# Fitting a helical minibinder to a SEL1-like repeat protein

How does a small protein grip a surface where oily side chains lie beside charged and polar ones? Covering nonpolar groups releases ordered water, but covering polar groups costs them their hydration. A SEL1-like repeat protein from Bradyrhizobium poses this problem to our 75-residue minibinder. Every structure and outcome here is computed, not measured.

Target: MPAIRLFRPLAETGNAKAQHLVGVMYRKGQGVARNSARAFMWLSLAARRGDARAKAELQQVSQAMSPQEISQAGEMVQTCEASNYRACEY

Starting binder: SEAERLVSTVIGAVRMVEREGFSRRTIRAARRARREFLRAARRFRASGEGPRALRRLRRFFRRTQLKIIDLILND

Predicted complex (target, then binder):
Amino acid sequence: MPAIRLFRPLAETGNAKAQHLVGVMYRKGQGVARNSARAFMWLSLAARRGDARAKAELQQVSQAMSPQEISQAGEMVQTCEASNYRACEY
Amino acid sequence: SEAERLVSTVIGAVRMVEREGFSRRTIRAARRARREFLRAARRFRASGEGPRALRRLRRFFRRTQLKIIDLILND
Repeated sequence: MPAIRLFRPLAETGNAKAQHLVGVMYRKGQGVARNSARAFMWLSLAARRGDARAKAELQQVSQAMSPQEISQAGEMVQTCEASNYRACEY
Repeated sequence: SEAERLVSTVIGAVRMVEREGFSRRTIRAARRARREFLRAARRFRASGEGPRALRRLRRFFRRTQLKIIDLILND
């Protein structure tokens, strides 16, 4: 079982700490293939819920992303929130 | 059963901590959290596995999961 599957369900309930961890896992490739757009999305969700460390990590992730990647990740955030976290990973 | 799935999840989370190069202090704290949850799961099984007991176990599981997340993030 990929390690991300142990924590992603909690992130999908809106839990900011779990969203932060899942974002870090995608940024570092811990238990899942590295994916900057997904890292950006989960860290953005955690930051919007007040997680200051996630906000700082989001800034670091965005520095390594192109404007097109940031725009696409922003659309993923919107879709994820609009679906109440049911449509987050496309 | 649901209790077996919760136990498997906690065991899996601690194994990930053990394998990913975290500090010895973090590994020990994760293992302690696992021991506490496994004791609660045994008490649930001994209690006749009623719905109130299951709700208590679910709350303990969530607390355990959040503790492990916090350990990982603060390593």

The binder meets the target with its first and third helices. Each design edits the current lead, initially this starting sequence, and is judged against it. Residues belong to the binder unless marked as the target's.

## M16F

Problem: Met16, in the first helix, rests against target Ala3. What does an aromatic ring do here?

Solution: The edit is expected to help, and this design becomes the current lead. Phe16 keeps that contact and adds target Phe7, Met25 and Gln30, probably burying more nonpolar surface.

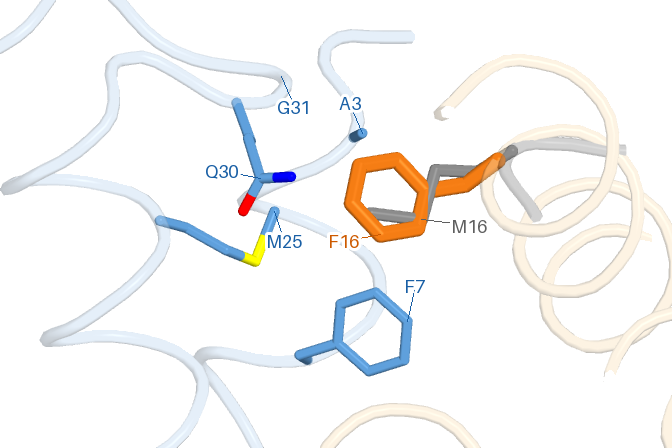
M16F near target Ala3, Phe7, Met25 and Gln30, with the old side chain gray, the new one orange and target residues blue. The close-ups each come from a single predicted structure, whose polar contacts are dashed; the discussion ignores those that don't recur across predictions.

## L66H

Problem: Leu66, in the third helix, lies against target Leu10. Can histidine serve instead?

Solution: Histidine is expected to hurt, so leucine stays. His66 trades the contact for a hydrogen bond to target Asn15, which may not repay the cost of dehydrating a polar ring.

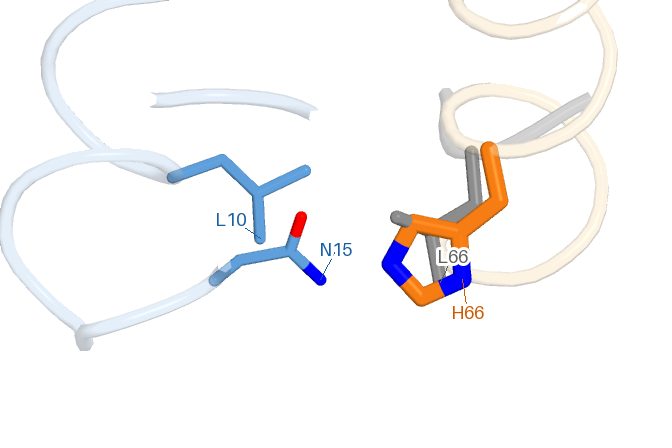
L66H beside target Leu10 and Asn15.

## E20F/I69Q

Problem: Loop residue Glu20 grazes target Gln30, while Ile69, in the third helix, nestles among target Phe7, Lys17, Ala18 and Leu21. What if the first turns aromatic and the second polar?

Solution: We expect this to hurt badly, and discard it. No reliable bound arrangement emerges. An amide in Ile69's largely nonpolar seat is a plausible cause, but Phe20 may contribute.

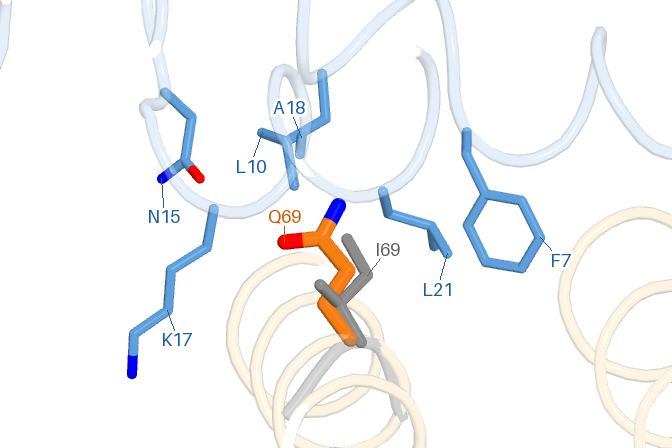
I69Q, overlaid on the earlier pose, among target Phe7, Lys17, Ala18 and Leu21.

## F16D

Problem: Phe16 spans target Ala3, Phe7, Met25 and Gln30. How does aspartate fare?

Solution: It is expected to hurt severely, and Phe16 remains. The binder's placement becomes uncertain, presumably because a short carboxylate neither covers this oily patch nor finds a countercharge.

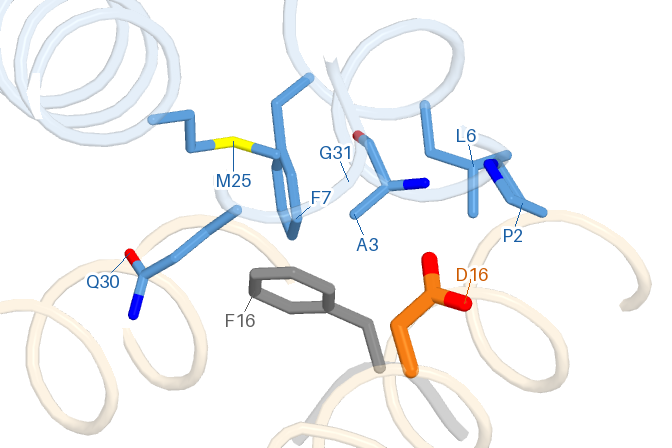
F16D near target Ala3, Phe7, Met25 and Gln30.

## D70N

Problem: Asp70, in the third helix, forms a salt bridge with target Lys17. What happens without its charge?

Solution: Little difference is expected, and the current lead stands. Asn70 only brushes the lysine, suggesting that the bridge adds little, as is common when water competes for both charges.

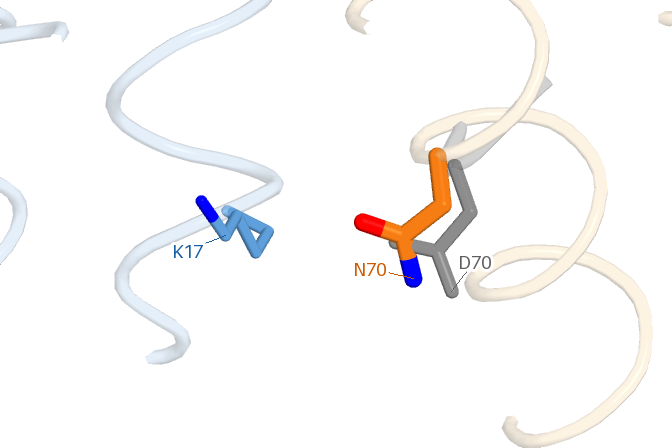
D70N beside target Lys17.

## F16L

Problem: Can leucine, also hydrophobic, take Phe16's place against target Ala3, Phe7, Met25 and Gln30?

Solution: The swap is expected to hurt greatly and is dropped. Leu16 touches target Ala3 and Phe7 but misses Met25 and Gln30. Reach and shape apparently matter beyond hydrophobicity.

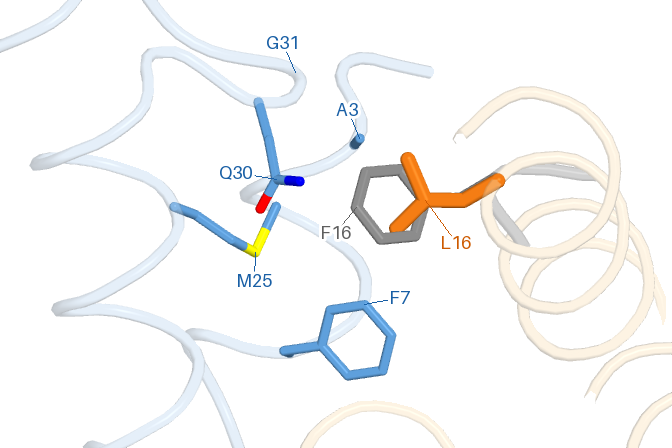
F16L near target Ala3, Phe7, Met25 and Gln30.

## D70Q/L73E

Problem: Asp70 pairs with target Lys17. Leu73, near the third helix's end, covers target Lys17, His20 and Leu21, and its backbone hydrogen-bonds to target Arg53. Can the negative charge move from 70 to 73?

Solution: Moving it is expected to hurt badly, so both residues stay. No dependable complex is predicted. Since Asn70 is tolerated, suspicion falls on Glu73, though neither edit is tested alone.

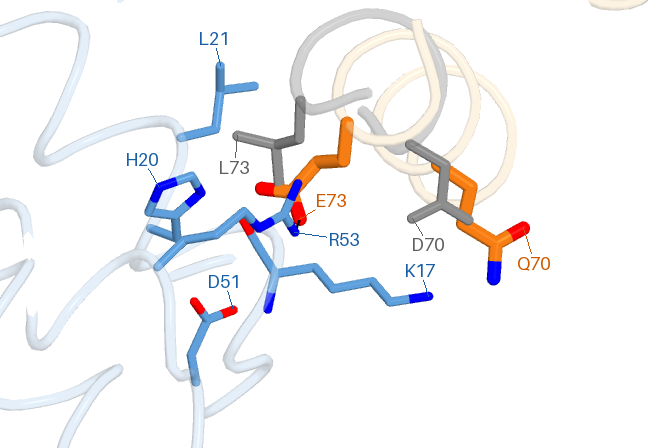
D70Q/L73E near target Lys17, His20, Leu21 and Arg53.

## I68T/L73A

Problem: In the third helix, Ile68 skims target Phe7, and Leu73 covers target Lys17, His20 and Leu21. Can both shrink?

Solution: The pair is expected to hurt greatly and is set aside. Thr68 remains marginal, while Ala73 keeps only the backbone bond to target Arg53. Ile69 also leaves target Leu21, so lost packing around that leucine is a likely cause.

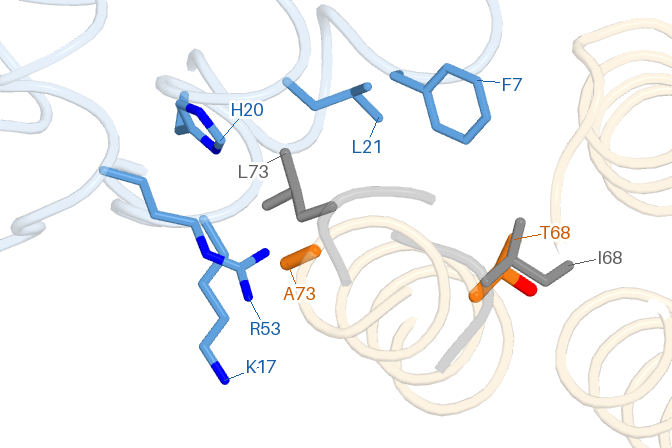
I68T/L73A near target Phe7, Lys17, His20, Leu21 and Arg53.

## G12A/L73P

Problem: Gly12, in the first helix, hardly meets target Leu6; Leu73 supplies packing and its bond to target Arg53. What do alanine and proline bring?

Solution: Together they are expected to hurt severely, and neither is kept. The binder shifts: Ala12 meets target Ala3, Pro73 merely grazes target Arg53, and binder Arg5 approaches the like-charged target Arg5. Proline, lacking a backbone NH, may distort the helix end.

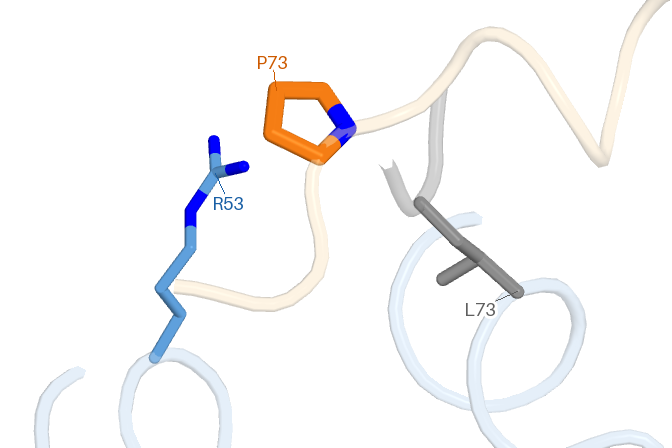
L73P near target Arg53, with the old binder overlaid on the new pose.

## A13L/D70E

Problem: Ala13, in the first helix, sits against target Phe7, and Asp70 pairs with target Lys17. What if both grow?

Solution: We expect the growth to hurt greatly, and keep the current lead. Leu13 adds target Leu6, but Thr9 loses it, and Glu70 touches the lysine without a salt bridge. With that bridge seemingly dispensable, crowding at 13 is the likelier explanation.

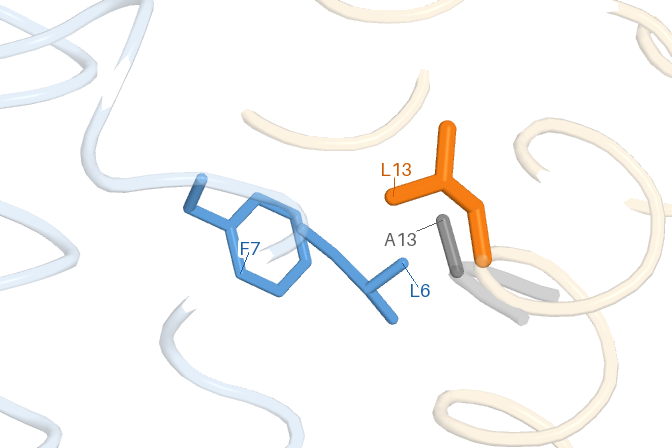
A13L beside target Leu6 and Phe7.

## G12R/N74T

Problem: Gly12 scarcely reaches target Leu6, and Asn74, near the binder's end, hydrogen-bonds to target Arg53. How do arginine and threonine compare?

Solution: This combination is expected to help, and it becomes the current lead. Arg12 lies against target Leu6, while Thr74 gives up the hydrogen bond and Leu66 leaves target Leu10. New packing or a steadier helix without glycine could contribute, but the credit cannot be divided.

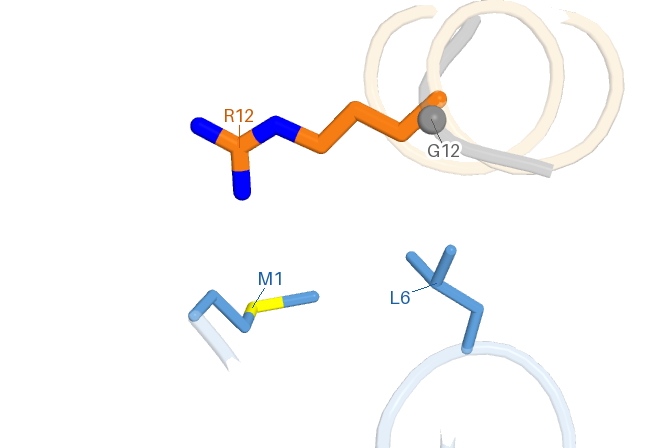
G12R beside target Met1 and Leu6.

## A13W/R62H

Problem: Ala13 touches target Phe7, and Arg62, in the third helix, touches target Leu10. Do rings suit these places?

Solution: They are expected to hurt badly and are rejected. Trp13 contacts target Leu6 and Phe7 and bonds to the former's backbone, but His62 has no stable partner. Thr9 again loses target Leu6, hinting that bulk at 13 displaces neighbors.

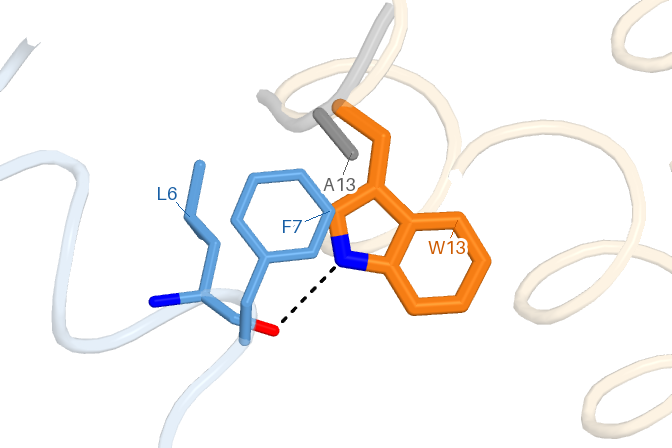
A13W beside target Leu6 and Phe7.

## F16L/I69L

Problem: Phe16 and Ile69 both touch target Phe7, with Phe16 extending to target Met25 and Ile69 to target Leu21. Can leucine fill both roles?

Solution: The double edit is expected to hurt severely, leaving the current lead in place. No trustworthy pose is found. F16L already does great harm alone, so Leu69's effect remains unknown.

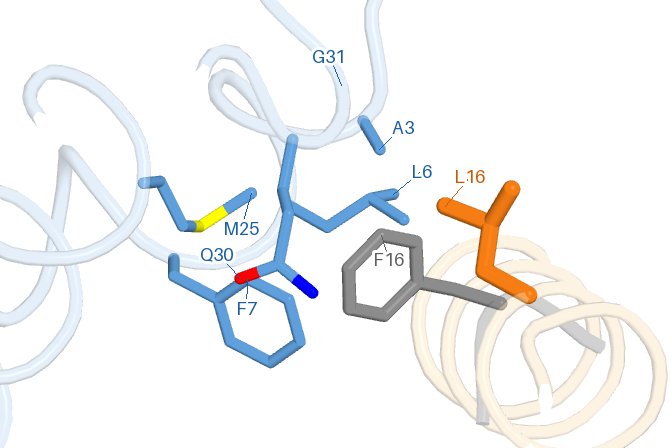
F16L, overlaid on the earlier pose, near target Ala3, Phe7, Met25 and Gln30.

## R12I

Problem: Arg12 leans on target Leu6. Does isoleucine suit that neighbor?

Solution: Isoleucine is expected to hurt greatly, so arginine stays. Ile12 touches target Met1 and Leu6, and the contacts do not explain the loss. Branching next to the backbone may fit poorly here.

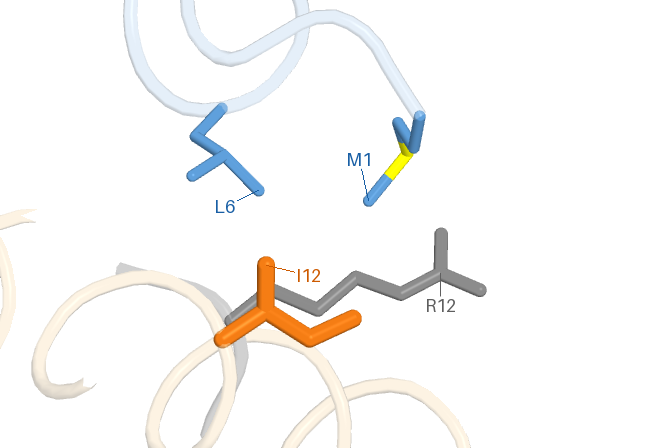
R12I beside target Met1 and Leu6.

## F22Y/Q65M

Problem: Loop residue Phe22 brushes target Gln30. Gln65, in the third helix, touches target Leu10 and hydrogen-bonds to the backbone of target Leu6. What if one gains a hydroxyl and the other loses its amide?

Solution: The exchange is expected to help, giving a new current lead. Tyr22 and Glu20 both hydrogen-bond to target Gln30, while Met65 packs against target Phe7 and Leu10. Each edit plausibly matches its surroundings, though either could carry the gain.

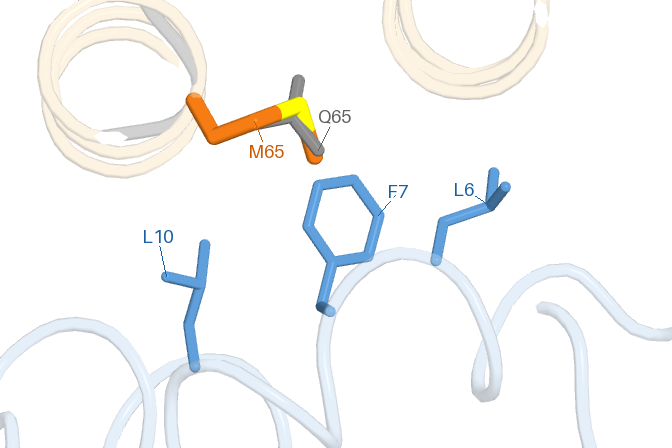
Q65M among target Leu6, Phe7 and Leu10.

## E20Q/L73T

Problem: Glu20 bonds to target Gln30, and Leu73 covers target Lys17, His20 and Leu21. Can neutral polar residues replace them?

Solution: We expect them to hurt, and keep neither. Gln20 retains its bond, but Tyr22's disappears. Thr73 holds target His20 and Leu21 yet loses Lys17, and Asp70's salt bridge breaks. Thinner packing at 73 may be partly responsible.

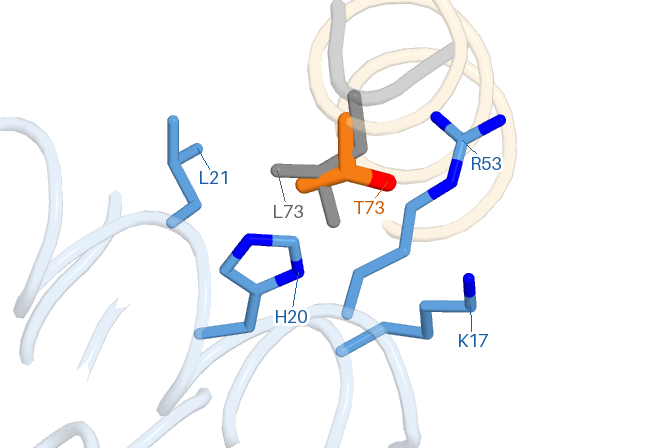
L73T near target Lys17, His20, Leu21 and Arg53.

## I72L

Problem: Ile72, in the third helix, rests on target Leu21. Does its branching matter?

Solution: The edit is expected to be about neutral and is not carried forward. Leu72 makes the same contact, so either shape apparently suffices.

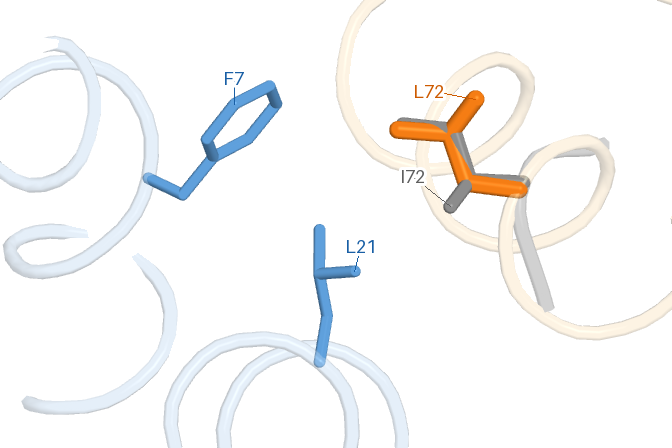
I72L beside target Phe7 and Leu21.

## R12S

Problem: Arg12 now touches target Met1 and Leu6. How does little serine compare?

Solution: No real change is expected, and Arg12 remains. Ser12 keeps only target Leu6, suggesting that arginine's length and charge are dispensable.

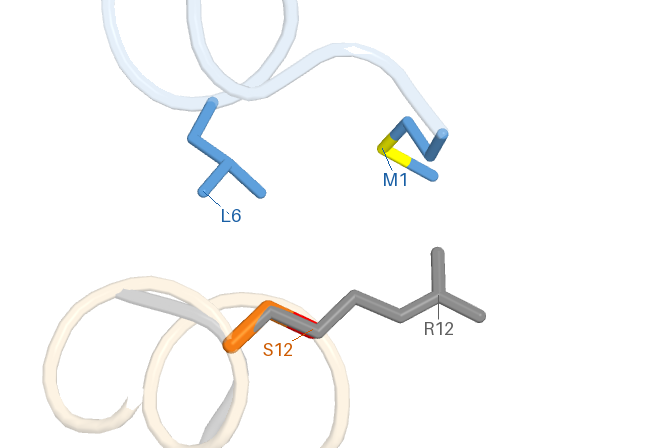
R12S beside target Met1 and Leu6.

## L66N/I68Y

Problem: Leu66 now rests against target Asn15, and Ile68 skims target Phe7. What do an amide and a phenol offer?

Solution: These edits are expected to hurt and are dropped. Asn66 hydrogen-bonds to target Asn15 and Tyr68 stays peripheral, while Ala13 loses target Phe7 and Arg62 loses its bond to target Thr13. As with His66, the new bond seems a poor trade, though Tyr68 may share responsibility.

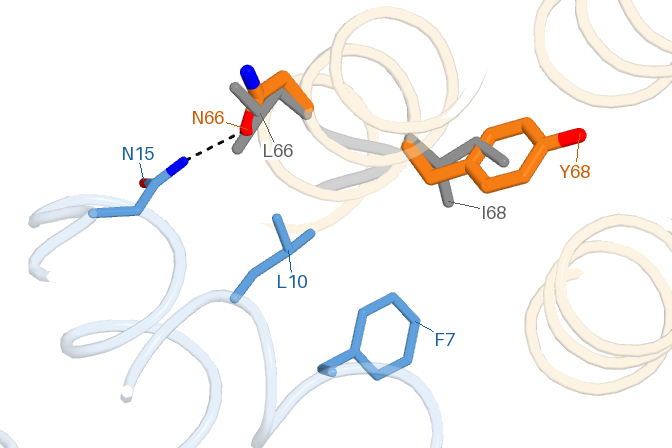
L66N/I68Y near target Phe7, Leu10 and Asn15.

## What this target wants

The best design carries G12R/M16F/F22Y/Q65M/N74T. It is predicted to be far better than the start, with a confidently modelled interface.

Final binder: SEAERLVSTVIRAVRFVEREGYSRRTIRAARRARREFLRAARRFRASGEGPRALRRLRRFFRRTMLKIIDLILTD

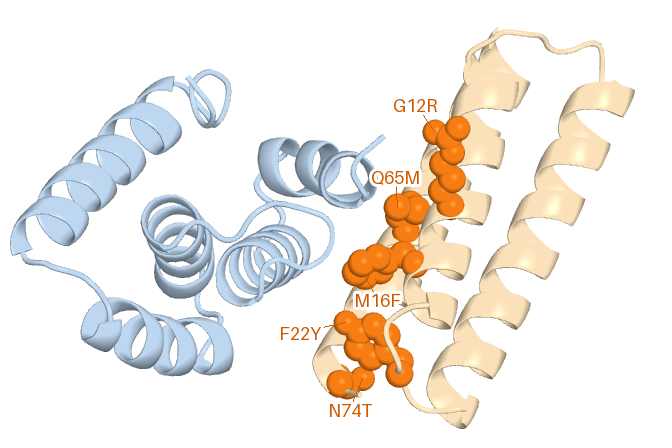
The final complex, with the target pale blue, the binder pale orange and side chains that differ from the start as orange spheres.

The predictions favor well-fitted nonpolar packing around target Phe7 and Leu21. The clearest preference is phenylalanine at binder position 16, reaching target Met25 and Gln30. Ile69 and Leu73 appear to anchor the third helix, and Ala13 seems best left small, although these positions are changed only in paired edits. Position 72 accepts isoleucine or leucine, and 66 prefers leucine.

Met65 against target Phe7 and Leu10 is favored together with Tyr22 bonding to target Gln30. Elsewhere, polar contacts look negotiable: Asp70 can lose its charge, Asn74's hydrogen bond can go, and position 12 takes serine as readily as arginine.

The predictions argue against aspartate or leucine at 16, isoleucine at 12 and histidine at 66. More tentatively, they discourage bulk at 13, glutamine at 69, and small, polar or proline residues at 73.